# Side-chain replacements in a minibinder against a Thermoprotei BFN domain-containing protein

The target is a BFN domain-containing protein from Thermoprotei, or possibly one domain of it: MLASVLEGEDWNGYVLPIMIGMPEASAIQAALEGYIAERPMTHDLIMSMLGALGVIIEKVTIDALINNVFTATIVLNESGKSIYVDARPSDSIALALRANAPIFVARRLIKNAIPKDAVELD

The starting design is a 67-residue minibinder: MRWRKLYLLYKFPAGASPIEEEDENGNVYVEVPAGVADEDMSDEELRRLIREMEEEYERIRRRRFSQ

Predicted structure:
């Protein structure tokens, strides 16, 4: 059902819900809003370290759902060389937003998504 | 700050062609906007969040096609 929607039908706006904790959500929200905390967050420190090393976040990917845990990869670029780092989706997204790097989701995971109309209630 | 369960929404606008990439193994990936919702969010707040994510996706598409 969901796969046929992706393979030739309109992408109706599906939502992939990933449960995360409050601290993880706060890190993502700060990046979305451009909020600068009085004390640097861990993700801000990571960005500073990557900058000092001349390493760029190329993209992040949300790869799979294994044993009810979503997995992600941070793809780094060091002078043209791609480096792959396993990470939690929350950290990957928090860093991607700070880096203005694209966020990708594996197409197979759309089977775990829900229609946006199921989220929108009256 | 106490620990709570939250969820993260990824959003694909209706009617838009997805921005896709394929890796070396043939796995296909779709570019998405991100948003965060609190469990306590009202239905109105969730609808607003989804609209904002749809708008962000349209900005991403415009940027990519204007480059």
């Amino acid at each position: 059902m969901l796969a046929s929607v992706l393979e030739g039908e309109d992408w109706n706006g599906y939502v992939l819900p990933i449960m995360i904790g409050m601290p993880e959500a706060s890190a993502i929200q700060a990046a979305l809003e451009g909020y600068i905390a009085e004390r640097p967050m861990t993700h801000d420190l990571i960005m500073s370290m990557l900058g000092a090393l001349g390493v760029i976040i190329e993209k992040v990917t949300i790869d799979a759902l294994i044993n009810n845990v979503f997995t992600a990869t941070i793809v780094l670029n060091e002078s043209g060389k791609s480096i792959y780092v396993d990470a939690r989706p929350s950290d990957s997204i928090a860093l991607a937003l700070r880096a203005n790097a694209p966020i990708f989701v594996a197409r197979r995971l759309i089977k775990n998504a829900i229609p946006k109309d199921a989220v929108e209630l009256d | 700050m106490r620990w709570r369960k939250l969820y993260l929404l990824y959003k694909f606008p209706a009617g838009a062609s997805p921005i896709e990439e394929e890796d070396e193994n043939g796995n296909v990936y779709v570019e998405v906007p991100a948003g965060v919702a609190d469990e306590d969010m009202s239905d109105e707040e969730l609808r607003r969040l989804i609209r904002e994510m749809e708008e962000e996706y349209e900005r991403i598409r415009r940027r990519r096609f204007s480059q």

The site centres on two strands of the target. The binder's first strand lies along target Val15 to Ile20, its third strand pairs with target Ile103 to Arg107, and its helix reaches a target loop carrying Lys116, Val119 and Leu121. All structures and binding outcomes here are predicted rather than measured.

Each step modifies the working design, the best found so far. Residues belong to the binder unless assigned to the target.

## Step 1: Tyr7→Trp, Arg47→Tyr, Ile50→Asn

Of the residues replaced, only helical Ile50 has a steady partner, target Lys116; first-strand Tyr7 and helical Arg47 have none. The combination is predicted to be neutral and is not kept. Trp7 reaches target Val15 and Val119 without net benefit, while Asn50 still meets target Lys116.

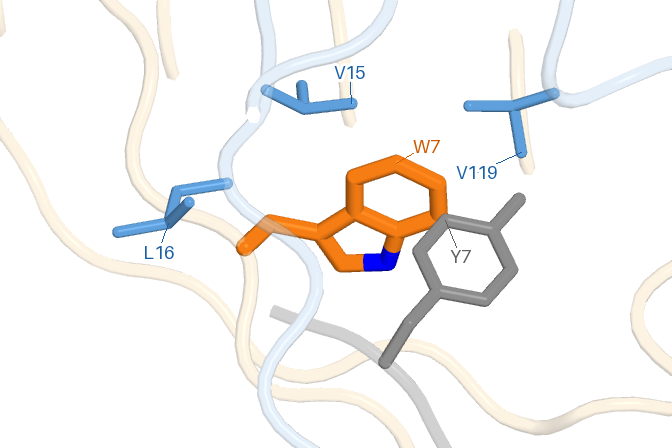
Tyr7→Trp beside target Val15, Leu16 and Val119, with the old side chain gray, the new one orange and target residues blue. The close-ups each come from a single predicted structure, whose polar contacts are dashed; the text goes by what most predictions agree on, which may be fewer bonds.

## Step 2: Leu8→Arg, Phe12→Tyr, Pro13→Ser, Val28→Glu

On the first strand, Leu8 contacts target Ile93 and Phe12 contacts target Ile110. Loop residue Pro13 grazes target Trp11, and third-strand Val28 shares a backbone hydrogen bond with target Arg107. Replacing them brings a large predicted loss, and the binder can no longer be placed reliably. Arginine's charge in the nonpolar surroundings of position 8 is a plausible cause, though it is not tested alone.

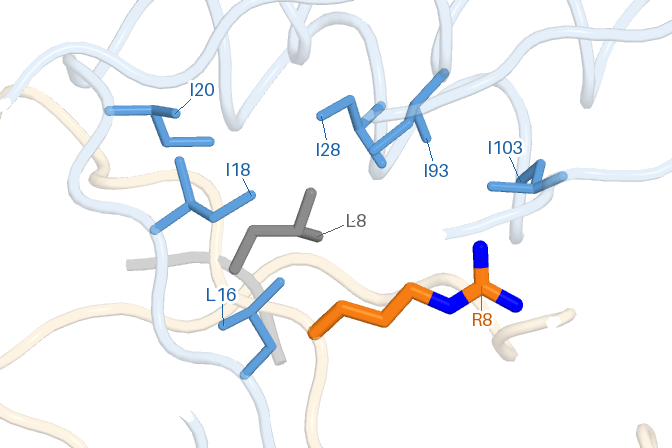
Leu8→Arg, superimposed on the earlier pose, among target Leu16, Ile18 and Ile93.

## Step 3: Phe12→His, Gly35→Trp, Ile50→Arg

These replacements alter Phe12, against target Ile110; fourth-strand Gly35, just within reach of target Leu32; and Ile50, against target Lys116. They are predicted to weaken binding. His12 has no stable partner, Trp35 gains nothing, and Arg50 leaves target Lys116, which also loses its salt bridge to Glu54. Reduced packing at positions 12 and 50 may both contribute.

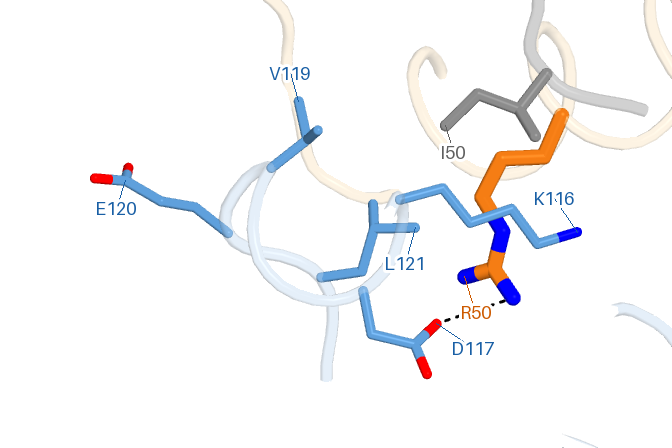
Ile50→Arg near target Lys116, Val119 and Leu121.

## Step 4: Ala14→Asp

Aspartate replaces a loop alanine that brushes target Trp11 and Asn12. The modelled interface improves, and this variant becomes the working design. The contacts do not explain why: Asp14 finds no steady partner, and Trp3 leaves target Gly21.

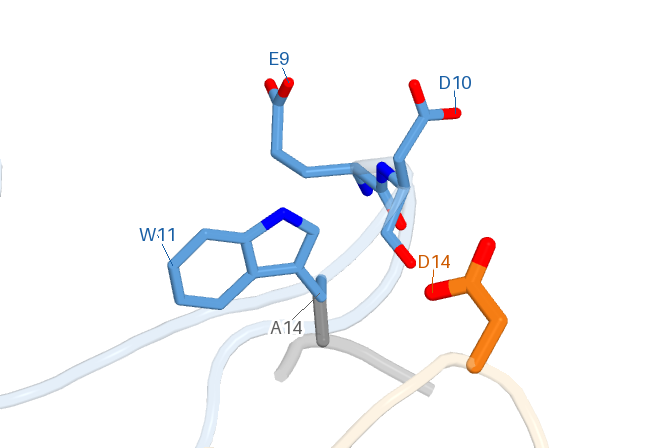
Ala14→Asp near target Glu9, Asp10 and Trp11.

## Step 5: Val36→Tyr

Tyrosine replaces fourth-strand Val36, which rests against Ala25 and Ile28 of a target helix. The change is predicted to be deleterious. Tyr36 keeps target Ala25 but trades target Ile28 for Gln29, suggesting that the long ring fits this nonpolar patch less well than valine.

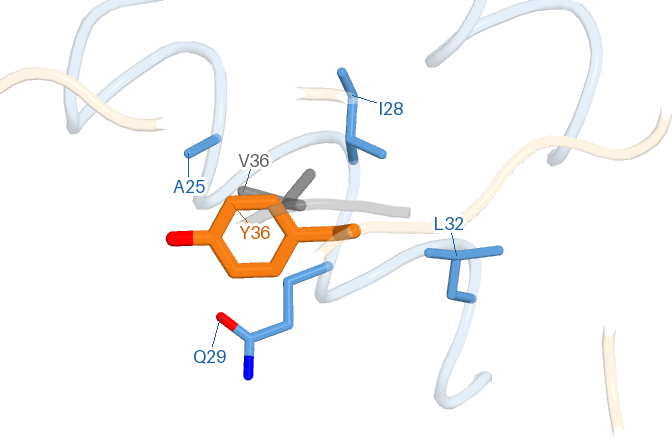
Val36→Tyr beside target Ala25, Ile28 and Gln29.

## Step 6: Leu8→Trp, Val28→Leu, Val30→Asn, Glu54→Leu

Leu8 sits among target Leu16, Ile93 and Val105. Third-strand Val28 and Val30 lean on target Arg107, and helical Glu54 pairs with target Lys116. With these replaced, the modelled interface deteriorates sharply, leaving no dependable placement. Tryptophan may crowd its site, but the polar Asn30 and the removed salt bridge could also matter.

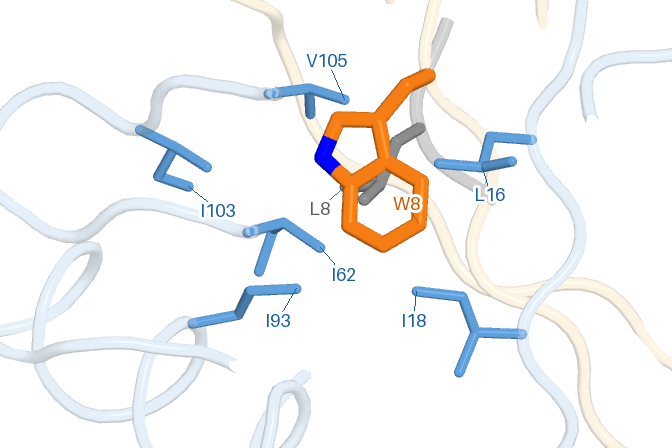
Leu8→Trp among target Leu16, Ile93 and Val105.

## Step 7: Tyr10→Ala, Val28→Pro, Val36→Glu

First-strand Tyr10 contacts target Tyr14, Val105 and Ile110 and hydrogen-bonds to the backbone of target Ala106. Val28 pairs with target Arg107, and Val36 meets target Ala25 and Ile28. The replacements are predicted to weaken binding greatly, and no clear binding mode emerges. Alanine may leave a cavity while glutamate brings charge to a nonpolar patch, but their effects cannot be separated.

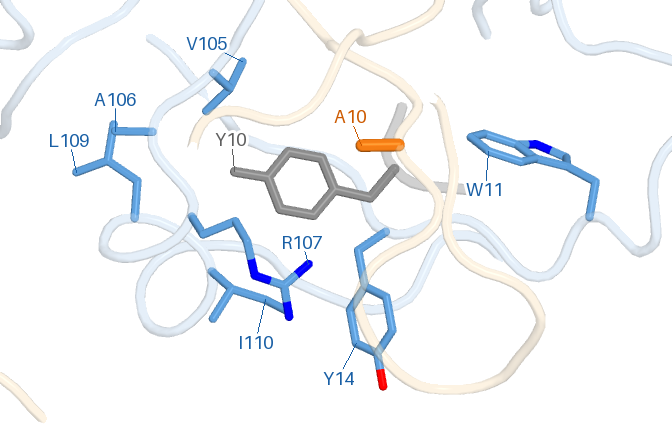
Tyr10→Ala beside target Tyr14, Val105 and Ile110.

## Step 8: Leu6→Met, Phe12→Trp, Tyr29→Ala, Glu54→Met

First-strand Leu6 nestles among target Ile18, Ile20, Ile28 and Ile93, while Phe12 now only skims target Ile110. Third-strand Tyr29 covers target Thr61 and Phe104, and Glu54 pairs with target Lys116. This set is predicted to be strongly deleterious, with the binder's position left uncertain. Losing the broad surface of Tyr29 is one possible reason.

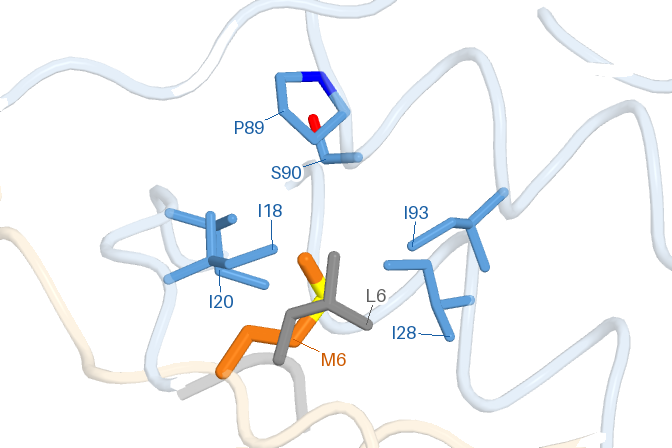
Leu6→Met among target Ile18, Ile20, Ile28 and Ile93.

## Step 9: Leu6→Asp

Aspartate replaces Leu6, which occupies that isoleucine cluster and bonds to the backbone of target Ile18. A large predicted loss follows. The binder shifts, and Asp6 takes over Arg4's backbone bond to target Ile20 without reproducing leucine's packing. The cost of burying a carboxylate probably keeps it out of the cluster.

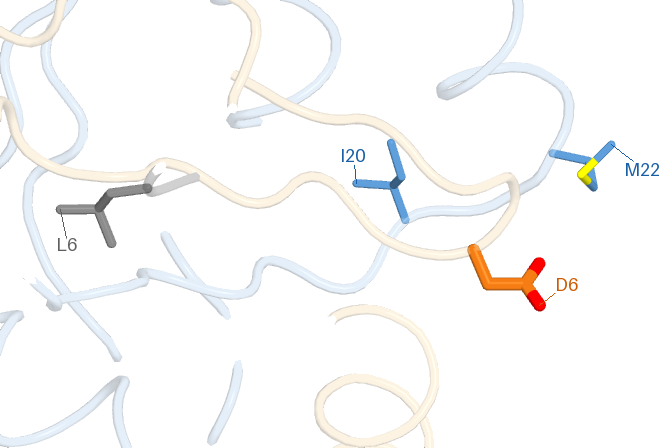
Leu6→Asp near target Ile20 and Met22.

## Step 10: Asp14→Asn, Glu21→Leu, Leu46→Pro

Asp14 lacks a regular partner, second-strand Glu21 forms a salt bridge with target Lys59 and touches target Phe104, and helical Leu46 meets target Val119. Replacing them is predicted to weaken binding severely, and the complex becomes ill-defined. Leucine cannot keep the salt bridge and proline may break the helix, so either could be responsible.

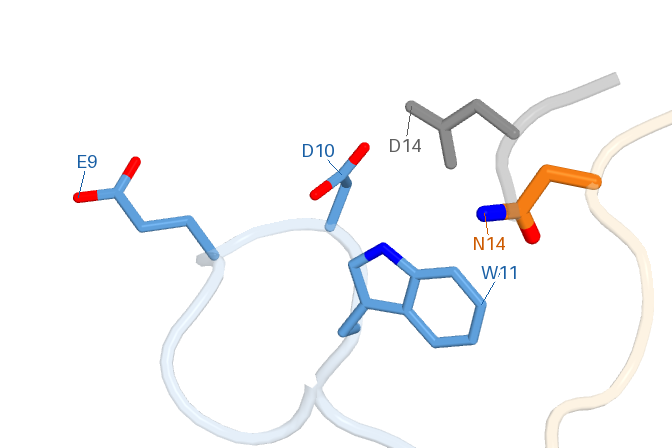
Asp14→Asn near target Glu9, Asp10 and Trp11.

## Step 11: Tyr10→Leu, Lys11→Leu, Tyr29→Met, Asp38→Ser

Tyr10 pairs with the backbone of target Tyr14, and neighbouring Lys11 grazes target Trp11 to Gly13. Tyr29 covers target Thr61 and Phe104 and hydrogen-bonds to target Asp63, while fourth-strand Asp38 has no lasting contact. The replacements give a large predicted gain and all enter the working design.

The first strand slides by two residues: Leu10 now pairs with target Leu16, and Leu6 with target Ile20. The Leu10 side chain meets target Leu16 and Val105, while that of Leu6 reaches target Met22 and Ala25. Met29 retains most of tyrosine's packing but loses target Asp63; Leu11 and Ser38 make only glancing contact. The new alignment may seat the nonpolar side chains better, although no single replacement can be credited.

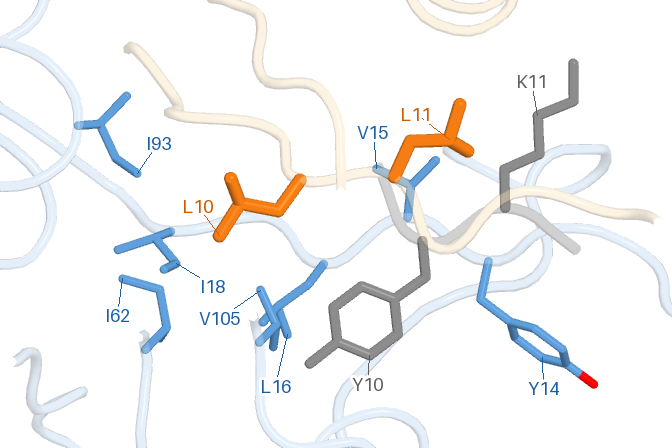
Tyr10→Leu and Lys11→Leu near target Tyr14, Val15, Leu16 and Val105, with the old binder superimposed on the new pose.

## Step 12: Glu22→Val, Val28→Pro, Arg63→Glu, Arg64→Tyr

Val28 pairs with target Arg107 and helical Arg64 brushes target Pro102; second-strand Glu22 and helical Arg63 have no steady partners. The set is predicted to be neutral and is not retained. Pro28 preserves the backbone bond, presumably through its carbonyl, since proline has no amide hydrogen. Elsewhere, gains such as Asp14 meeting target Gly13 may offset losses such as the Glu20 salt bridge to target Arg107.

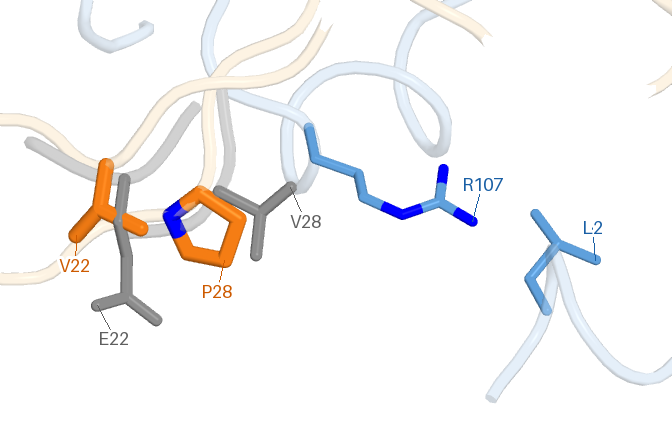
Val28→Pro and Glu22→Val with target Leu2 and Arg107.

## Step 13: Glu31→Leu

Leucine replaces third-strand Glu31, which lies against target Pro102 and Phe104. Predicted binding is essentially unchanged, so the working design stands. Leu31 has the same partners, suggesting that this contact does not depend on charge.

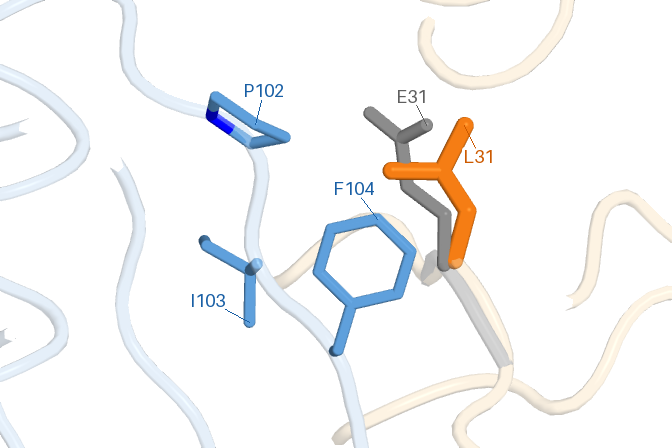
Glu31→Leu beside target Pro102, Ile103 and Phe104.

## Step 14: Trp3→Ser, Glu31→Leu, Arg64→Tyr

Glu31→Leu recurs beside target Pro102 and Phe104, with replacements of loop residue Trp3, now without a stable partner, and Arg64, at the edge of target Pro102. Together they are predicted to strengthen binding and are carried forward. Leu31 keeps the same partners and Tyr64 skims target Phe104, while Tyr7 gains target Pro17 and Arg63 gains target Asn100. Since Leu31 alone is neutral, the benefit seems to need at least one of its companions, perhaps acting indirectly.

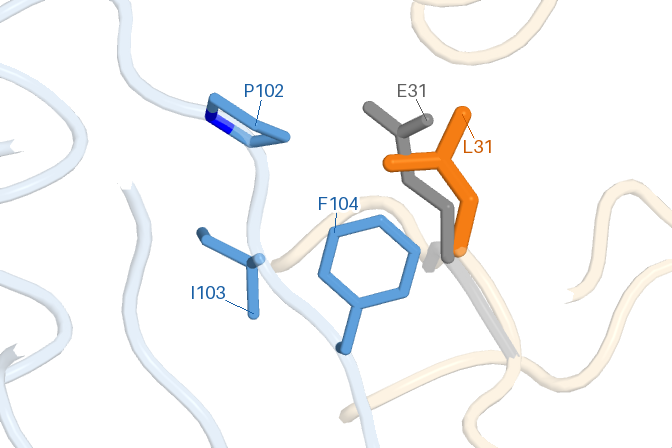
Glu31→Leu with target Pro102, Ile103 and Phe104.

## Step 15: Tyr7→Glu, Leu8→Phe, Leu10→Val, Asn27→Tyr

Tyr7 contacts target Pro17, Met19 and Leu121, and Leu8 now sits among target Ile18, Ile20, Pro89 and Ile93. Leu10 meets target Leu16 and Val105, and third-strand Asn27 hydrogen-bonds to target Arg108. Replacing them causes a steep predicted loss, with no trustworthy arrangement of the complex. Changing charge and shape together probably spoils the first strand's fit.

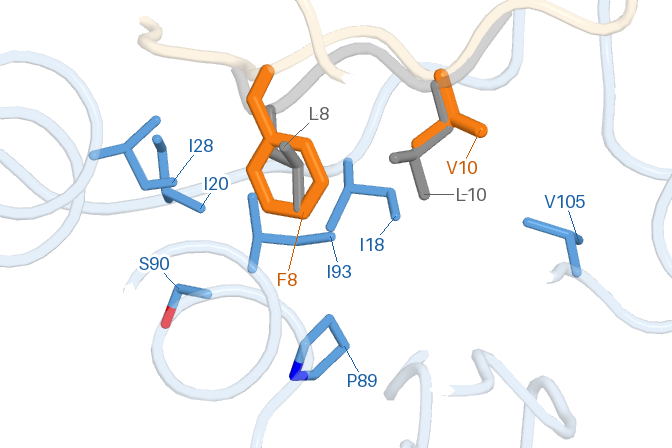
Leu8→Phe and Leu10→Val among target Ile18, Ile20, Ile93 and Val105.

## Step 16: Lys5→Val, Leu6→Ile, Phe12→Leu

Loop residue Lys5 touches target Met19, and Leu6 touches target Met22 and Ala25. Phe12 now spans target Tyr14, Val105, Leu109, Ile110 and Ala113. With the replacements, the modelled interface deteriorates. Val5 and Ile6 keep the earlier contacts, but Leu12 retains only target Tyr14 and Ile110, making the missing ring the likeliest cause.

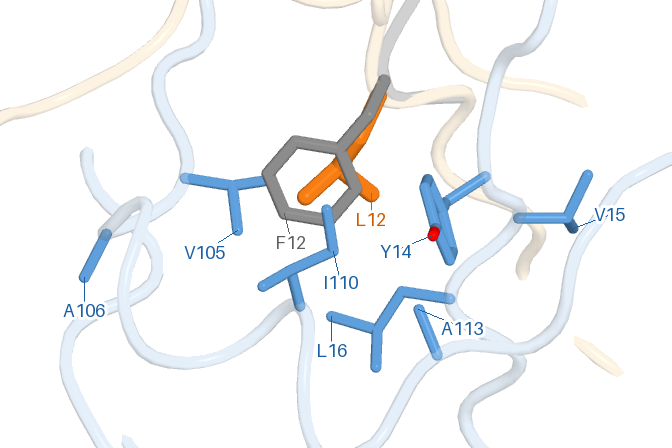
Phe12→Leu among target Tyr14, Val105, Ile110 and Ala113.

## Step 17: Phe12→Ala, Ala34→Leu, Leu46→Val, Ile50→Ser

Phe12 fills that same pocket, and fourth-strand Ala34 lightly contacts target Leu32, Ile93 and Ile103. Leu46 rests on target Val119 and Leu121, and Ile50 on target Val15 and Lys116. This set is predicted to be highly deleterious. Leu34 gains packing, but the shortened residues at 12, 46 and 50 all lose their former partners, which probably outweighs it.

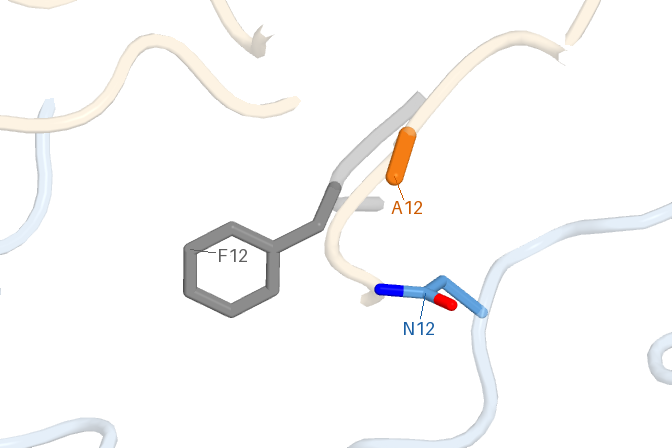
Phe12→Ala near target Asn12.

## Step 18: Leu8→Tyr

Tyrosine replaces Leu8, which bonds to the backbone of target Ile18 and lies among target Ile18, Ile20, Pro89 and Ile93. This alone is predicted to weaken binding greatly. Tyr8 touches only target Ile18 and loses the backbone bond, suggesting that the pocket cannot accommodate its rigid, polar-tipped ring.

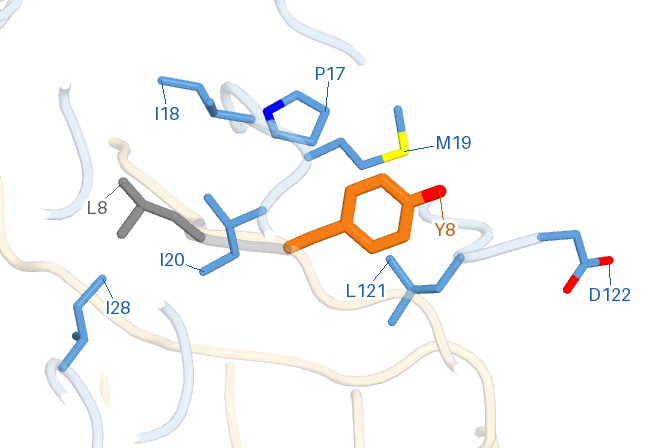
Leu8→Tyr near target Ile18, Ile20 and Ile28.

## Step 19: Leu31→Phe

Phenylalanine replaces Leu31 against target Pro102 and Phe104. The result is a predicted loss, so leucine stays. Phe31 keeps both partners, but Arg63 loses target Asn100. The ring may disturb the nearby helix, though the contacts do not establish this.

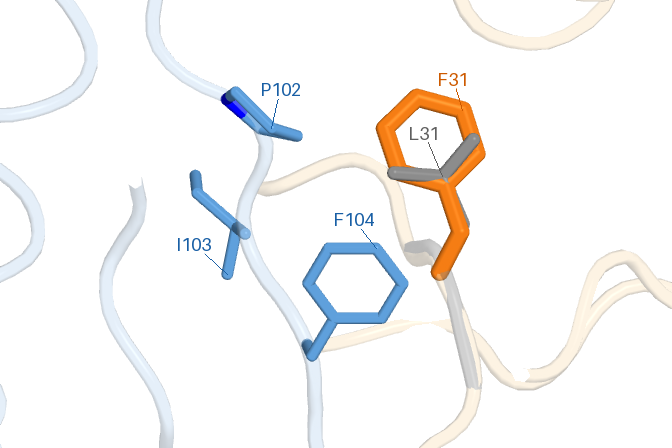
Leu31→Phe beside target Pro102, Ile103 and Phe104.

## The final design and the target's preferences

The best design comes from step 14 and is predicted to bind far better than the start. It carries Trp3→Ser, Tyr10→Leu, Lys11→Leu, Ala14→Asp, Tyr29→Met, Glu31→Leu, Asp38→Ser and Arg64→Tyr.

Its sequence is: MRSRKLYLLLLFPDGASPIEEEDENGNVMVLVPAGVASEDMSDEELRRLIREMEEEYERIRRRYFSQ

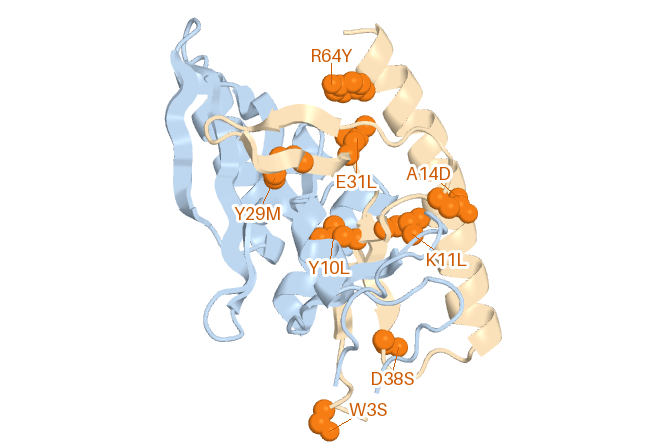
The final complex, with the target pale blue, the binder pale orange and side chains that differ from the start as orange spheres.

The predictions favor a binder that pairs its backbone with both target strands and supports them with nonpolar side chains of matching size. On the first strand, these are Leu6 against target Met22 and Ala25, Leu8 in the isoleucine cluster, Leu10 against target Leu16 and Val105, and the Phe12 ring beside target Tyr14 and Ile110. On the third, Met29 covers target Thr61 and Phe104, and position 31 accepts leucine or glutamate. Compact Val36 suits the target helix, while Leu46 and Ile50 cover the target loop. Acidic residues at 14, 20, 21 and 54 complement target Lys59, Arg107 and Lys116, although the value of each salt bridge is untested.

Single replacements argue against aspartate at 6, tyrosine at 8 or 36, and phenylalanine at 31. Combined replacements caution, less directly, against other rings or a charge at 8, a smaller residue at 12, and proline in the helix. Overall, the predictions favor a close nonpolar fit along the paired strands over added bulk.